# Fitting an antibody Fv to a Runella carrier domain

The site on this carrier domain-containing protein, from an unclassified Runella, posed a problem of mixed chemistry. Its helices set nonpolar side chains, which favor burial, beside charged ones, which need water or a polar partner. All structures and binding effects here were computed, not measured.

Target: MVFDLVDLRQFMHRRYGIDPAKIHLGSELVADLGLDELDRIELFMYLEQRYEAIFPDESLIRYESILELIIYVVLKKMEEAIPKSPFFMAV

Starting Fv: VH: QVQLKQSGPGLVQPGGSLSITCTVSGFSLTSYDVHWVRQSPGKGLEWLGVIRVDGSTRYNTPFTSRLSINKDNSKSQVFFKMNSLQSNDTAIYYCARTLPFPLIRFDYWGQGTLVTVSA VL: DIQMTQSPVILSVSPGERVSFSCRASQSINYALHWYQQRTNGSPRLLIKYAILKFSGIPSRFSGSGSGTDFTLSINSVESEDIADYYCQQTFSYPLTFGAGTKLELK

Structure prediction before any mutation:
């Protein structure tokens, strides 16, 4: 499973008007990118549809940065697909 | 305010048992995992185990035979028990919280419990 | 098990100097690396999560960089309150493991 950061940048530019150059791994959704609560809900819905993932109800308070979103999408999808293997249990 | 408060220091004779209660506030044990870590001069910081939001546990291999972690969500308490202590188990024992997998990082720690195993 | 190697053992600096702490993993851990500060008689305090993300309330003089196997914690202008031990930790695989620490002291 590969996360497409270019696609995410394009979505955020189109939907929120955010300069794609401001969207990098360390960018904070609220403090740096200015997303309000509704924007973040819409972002999570986009990611859920795009990657066939599920964000828990607590997601608004847990995911502060682009990197944390990427980690969640990638590793949660791997957890659903991963057989019981010590190599993947910690991630 | 997120807080983890640990029960007080222990003096344990060789072969004895250790019990520490970690009482949490400012968050729910149904939303965060609690890990245990000890710190000793010989081995530094050493991960001991976890009790997860769903109540499942995992212990570091050297401790599987003598470590038990339990919790009571309604009392906001996590219970750490270790048996058969020896002198090299002298350490400061910490509880620490984290979001569940996949966002593991110890964002808040208890104050630590000094445990001394007398010779 | 993944070994975390920190260097140097001790850093001696004057206030206002820039310092860097090194942490190396025995295998790739991607971004699953965290930095902690521990002052004398204190508990560990999370500084940097996932190698590069500053934790809430941490002063701007702290930063983290790296991924894979080589990681750096930096303080761009050391203050006296920064005198502490600094530890890295990996959460890529069980058992979770820590480096042996680097002590920061004033000259």

The prefixes H: and L: mark the binder's heavy and light chains, and unprefixed residues belong to the target. Numbering runs sequentially along each chain rather than by an antibody scheme.

## CDR-H3 and CDR-L2 on the helical face

Versus the starting design, the mutant H:L103M with L:L53H was predicted to bind far worse. H:Leu103 had rested against Tyr63, Glu68 and Ile71, and L:Leu53 against Ser65, Leu67 and Glu68. Flexible methionine and polar histidine left no reliable bound model, and the blame could not be divided.

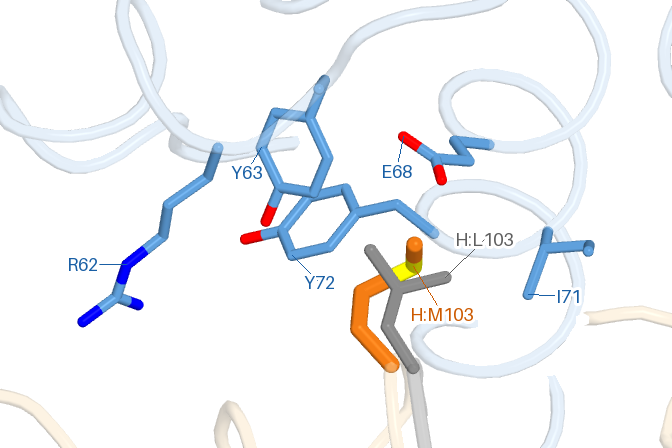
H:L103M is shown near Tyr63, Glu68 and Ile71, with the old side chain gray, the new one orange and target residues blue. In every panel, a dashed line is a polar contact in that particular model; the discussion ignores those that don't recur across predictions.

With H:F101W, the binder was expected to hold the target about as strongly. Phenylalanine had touched Leu75 and Glu79, and the larger indole also reached Lys76 and Ala90. The extra contact brought no clear benefit, so the starting design stayed.

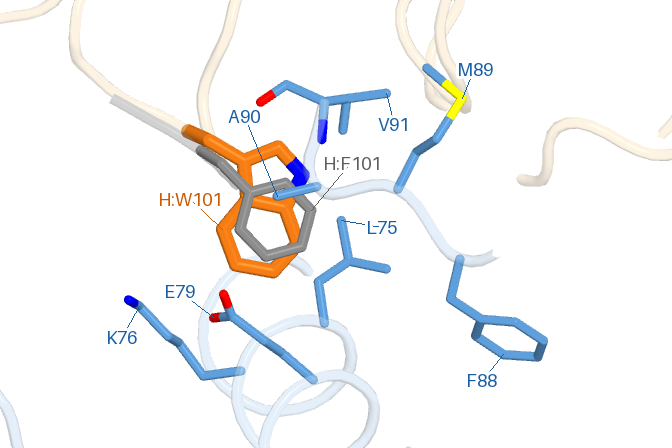
H:F101W is shown with Leu75, Lys76, Glu79 and Ala90.

I'd call H:L99Y, L:L53Y, L:T91D and L:F92N together a heavy loss for predicted binding. H:Leu99 had leaned on Arg62, L:Leu53 on the Leu67 patch and L:Phe92 on Phe87, while L:Thr91 had no stable contact. All four replacements were more polar, but with no dependable pose, the cause remained open.

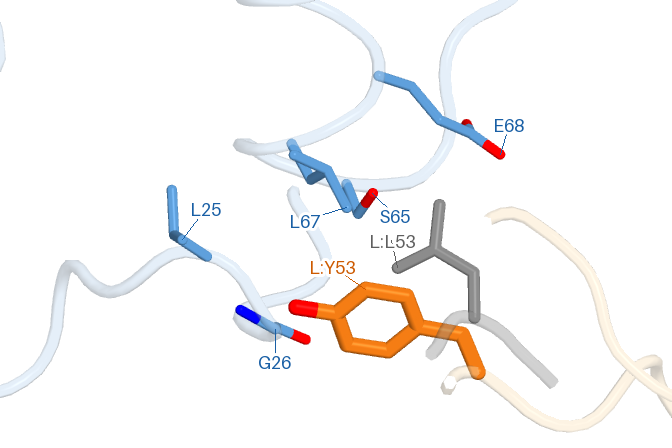
L:L53Y is shown beside Ser65, Leu67 and Glu68.

Against the starting design, L:L53A alone bound far worse in the prediction. No convincing complex formed, suggesting that a methyl group could not replace leucine's reach across Ser65, Leu67 and Glu68.

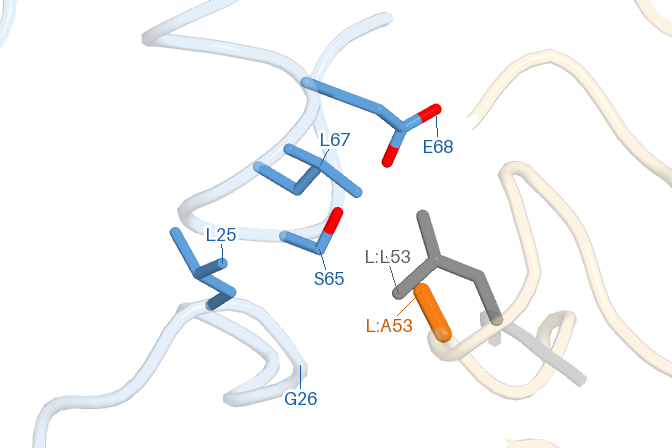
L:L53A is shown with Ser65, Leu67 and Glu68.

Given L:L53G, the binder was expected to bind much less strongly. Glycine removed the side chain covering Leu67 and added backbone freedom, and the model again found no settled pose.

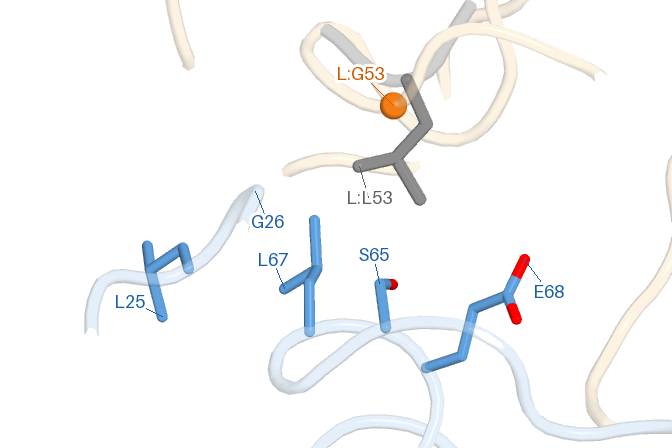
L:L53G is shown facing Ser65, Leu67 and Glu68.

## CDR-L1 and the surroundings of Glu68

I'd rate L:N30F a large win for predicted binding, and it became the best design so far. Asparagine had made no lasting contact, whereas phenylalanine lay on Ile70, Ile71 and Val74, probably shielding that nonpolar patch from water. The pose shifted: H:Pro102 gained Lys76, L:Tyr50 gained Glu68 and L:Ile52 gained Leu25, while L:Leu53 left Ser65, L:Phe92 left Phe87 and L:Tyr94 left Met89.

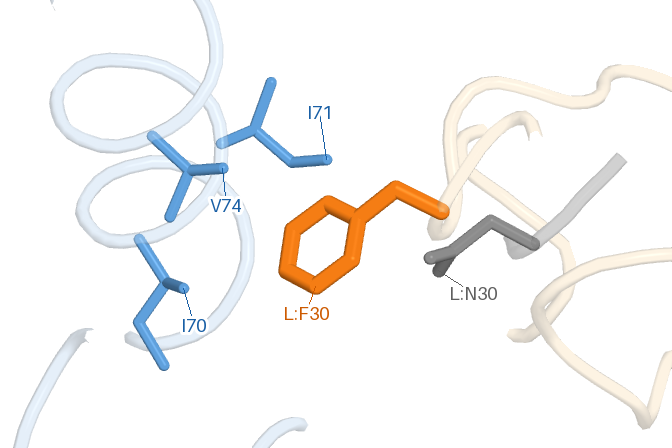
L:N30F is shown with Ile70, Ile71 and Val74.

Versus the best design so far, H:V53T, H:T98S, H:L99P and H:R105V were predicted to bind about equally well, and were not kept. The first two positions stayed clear of the target, and proline only grazed Arg62, where leucine had packed. Valine gave up the H:Arg105 salt bridge to Glu68, and L:Lys49 lost its bridge to Glu64, so neither pairing appeared essential.

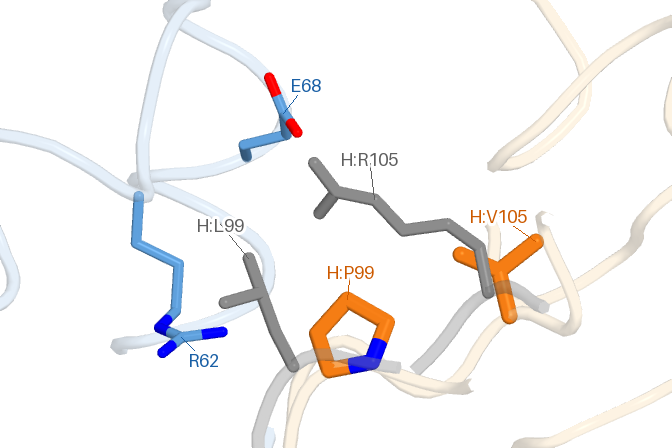
H:L99P and H:R105V are shown near Arg62 and Glu68.

With L:L53F, modelled binding became much weaker. Leucine had fitted against Leu67 and Glu68, but the ring gave no trustworthy pose. Since smaller residues had also fared badly, this position seemed to need leucine's size and shape as well as its nonpolar character.

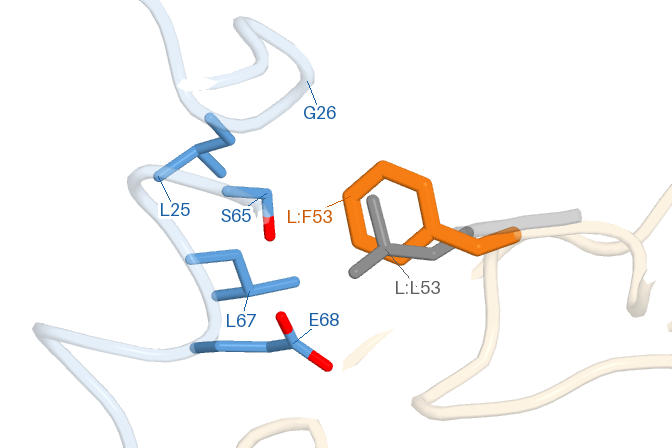
L:L53F is shown next to Leu67 and Glu68.

I'd count H:L103R with L:L53F as a severe loss for predicted binding. The leucines had covered Tyr63, Leu67, Glu68 and Ile71 between them, and no reliable complex remained. L:L53F had done as much alone, so I learned only that arginine did not rescue it.

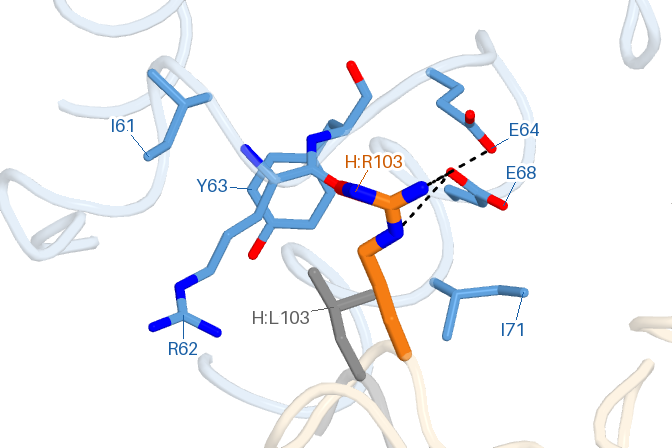
H:L103R is shown among Tyr63, Glu68 and Ile71.

## The target's tail and neighboring helix

Compared with the best design so far, H:F101W with L:Y94A was predicted to bind better, and both were carried forward. H:Phe101 had packed only on Glu79, while tryptophan hydrogen-bonded to it and lay against Leu75, Phe88, Ala90 and Val91. L:Tyr94 had lacked a steady contact, but alanine formed a backbone-to-backbone hydrogen bond with Met89. H:Arg52 and H:Arg58 bonded to the backbone of Val91 and Ala90, respectively, and H:Ile104 met Val91. The smaller residue may have made room for the tail. Tryptophan had been neutral in the earlier pose, so neither mutation earned sole credit.

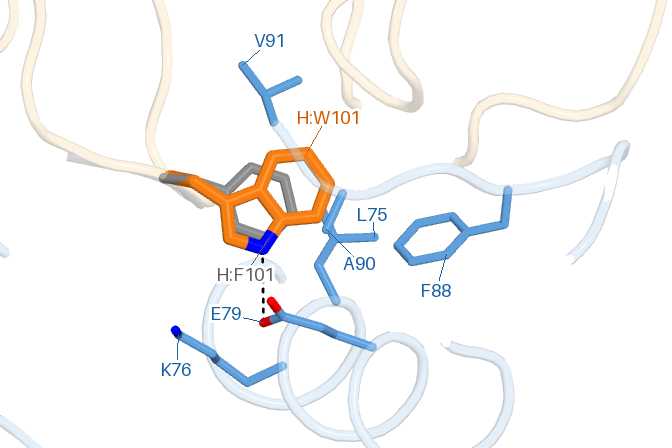
H:F101W is shown with Leu75, Glu79, Phe88, Ala90 and Val91.

Carrying H:V50Y, H:R58I, H:R105Y and L:S93E, the mutant was expected to bind less strongly. H:Arg58 and L:Ser93 had hydrogen-bonded to the tail's backbone, whereas their replacements merely brushed Ala90 and Phe87. H:Tyr50 traded a faint touch on Val91 for one on Phe87, and H:Tyr105 lost the Glu68 bridge. The bonds from H:Arg52 to Val91 and H:Trp101 to Glu79 also went. A looser tail was a plausible cause.

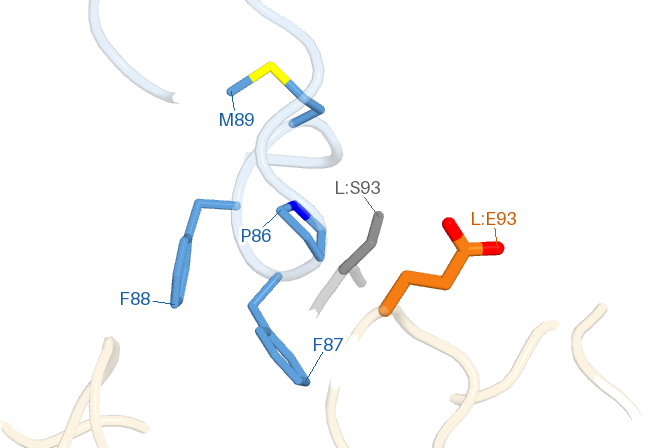
L:S93E is shown beside Phe87, Phe88 and Met89.

I'd call L:F30K a major loss for predicted binding. Phenylalanine had covered Ile70, Ile71 and Val74, while lysine found no stable contact, and H:Trp101 lost Phe88 and its hydrogen bond to Glu79. Like the original asparagine, a charged side chain apparently suited this greasy patch poorly.

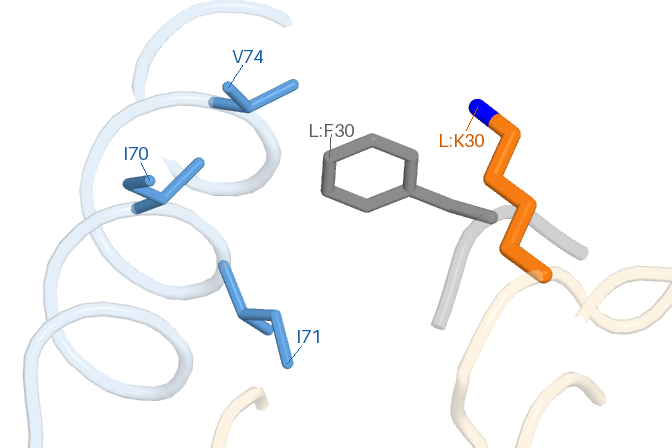
L:F30K is shown with Ile70, Ile71 and Val74.

## Around Ile71 and Leu75

Versus the best design so far, H:L99P, H:R105E, L:A32L and L:K54R gave better predicted binding, and all four were kept. L:Leu32 reached Ile71 and Leu75, where alanine had made no steady contact, although L:Phe92 left Leu75. Proline barely met Arg62, and L:Arg54, like the lysine, stayed off the target. H:Glu105 replaced a salt bridge with a like charge near Glu68, and L:Lys49 lost Glu64. H:Trp101 exchanged its Glu79 hydrogen bond for packing on Lys76 and Glu79. The added nonpolar burial may have outweighed the electrostatic cost, but no mutant isolated it.

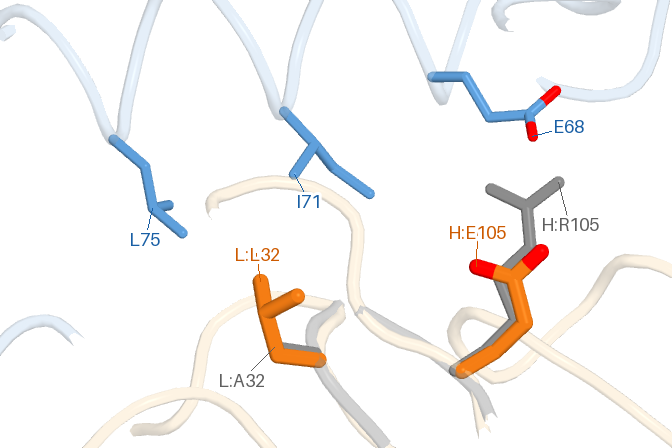
L:A32L and H:R105E are shown with Glu68, Ile71 and Leu75.

With H:Y32L, L:K49R, L:Y50H and L:A94P, the binder was expected to bind more weakly. L:Arg49 added a bridge to Glu64, but L:His50 kept only Ile71, losing tyrosine's packing on Glu68, and H:Leu32 lost a slight touch on Arg62. Proline, which has no backbone NH, packed on Val91 in place of alanine's bond to Met89, and L:Ser93 released Met89 too. The extra salt bridge apparently did not repay these losses.

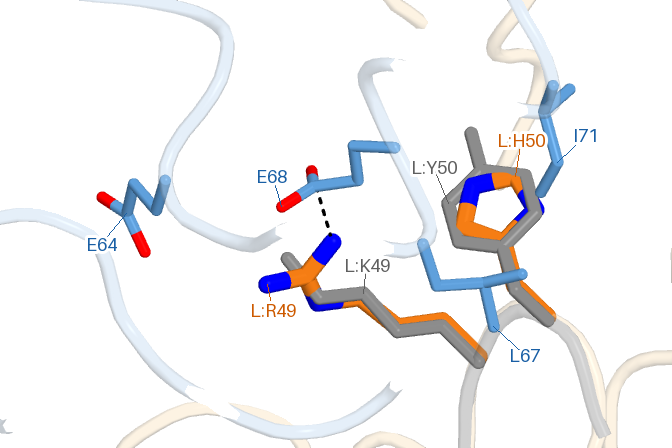
L:Y50H and L:K49R are shown near Glu64, Glu68 and Ile71.

I'd judge H:Y32L, H:P102F, H:L103A and L:F30P a large loss for predicted binding. H:Tyr32 had only skimmed Arg62, but H:Pro102 had sat on Tyr72, Leu75 and Lys76, and H:Leu103 and L:Phe30 had both covered Ile71. No credible pose survived, perhaps because so much central packing changed at once.

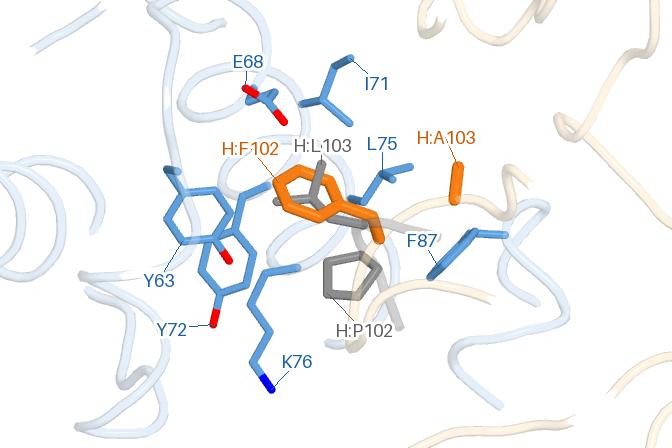
H:P102F and H:L103A are shown with Tyr63, Ile71, Tyr72 and Leu75.

Against the best design so far, H:V53T, H:W101F, L:I29V and L:A94L were predicted to bind worse. H:53 and L:29 made no steady contact before or after. Phenylalanine retained Glu79 and Phe88 but lost tryptophan's reach to Leu75, Lys76, Ala90 and Val91. L:Leu94 packed on Met89 without alanine's backbone bond, and H:Arg52 and H:Ile104 let go of Val91. This again suggested a loosened tail, with no single mutation clearly responsible.

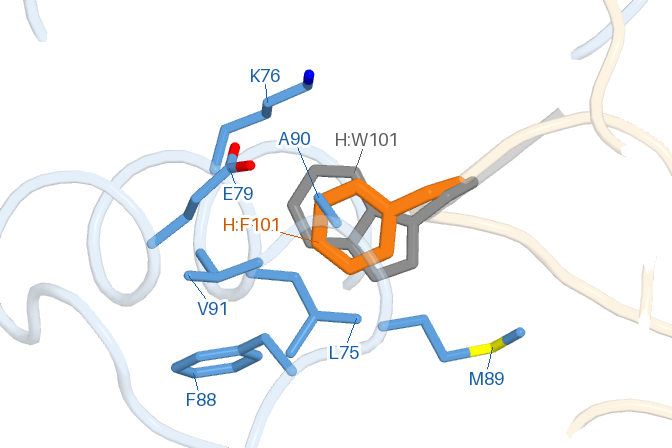
H:W101F is shown with Leu75, Glu79, Phe88 and Val91.

## What this target wants

The overall best design carried H:L99P, H:F101W, H:R105E, L:N30F, L:A32L, L:K54R and L:Y94A. It had a confidently modelled interface and was predicted to bind far better than the start.

Final Fv: VH: QVQLKQSGPGLVQPGGSLSITCTVSGFSLTSYDVHWVRQSPGKGLEWLGVIRVDGSTRYNTPFTSRLSINKDNSKSQVFFKMNSLQSNDTAIYYCARTPPWPLIEFDYWGQGTLVTVSA VL: DIQMTQSPVILSVSPGERVSFSCRASQSIFYLLHWYQQRTNGSPRLLIKYAILRFSGIPSRFSGSGSGTDFTLSINSVESEDIADYYCQQTFSAPLTFGAGTKLELK

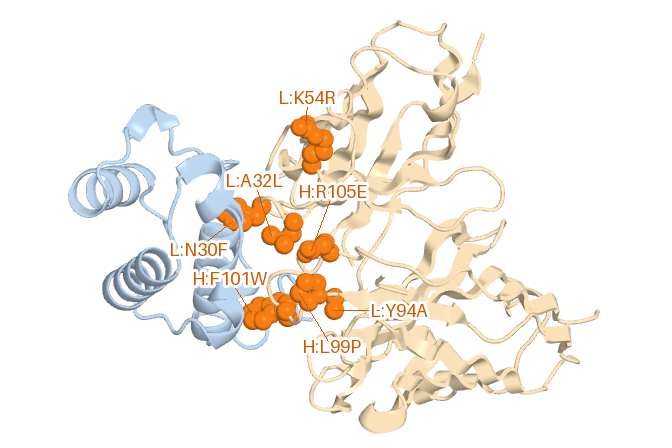
The final complex is shown with the target pale blue, the binder pale orange and side chains that differ from the start as orange spheres.

The predictions favored nonpolar cover on the helical face, most clearly phenylalanine at L:30 over Ile70, Ile71 and Val74, and leucine at L:53 against Leu67 and Glu68. H:Pro102, H:Leu103, L:Leu32 and L:Tyr50 completed that cover, though each was only changed in company. At the tail, they favored a broad indole at H:101 paired with a small residue at L:94, plus backbone hydrogen bonds from H:Arg52, H:Arg58 and L:Ser93.

Charge pairing seemed to matter less: L:Lys49 kept its bridge to Glu68, but the one from H:105 was dispensable. The predictions argued against polar or charged residues at L:30, smaller or aromatic residues at L:53, and combinations that gave up hydrogen bonds to the tail's backbone.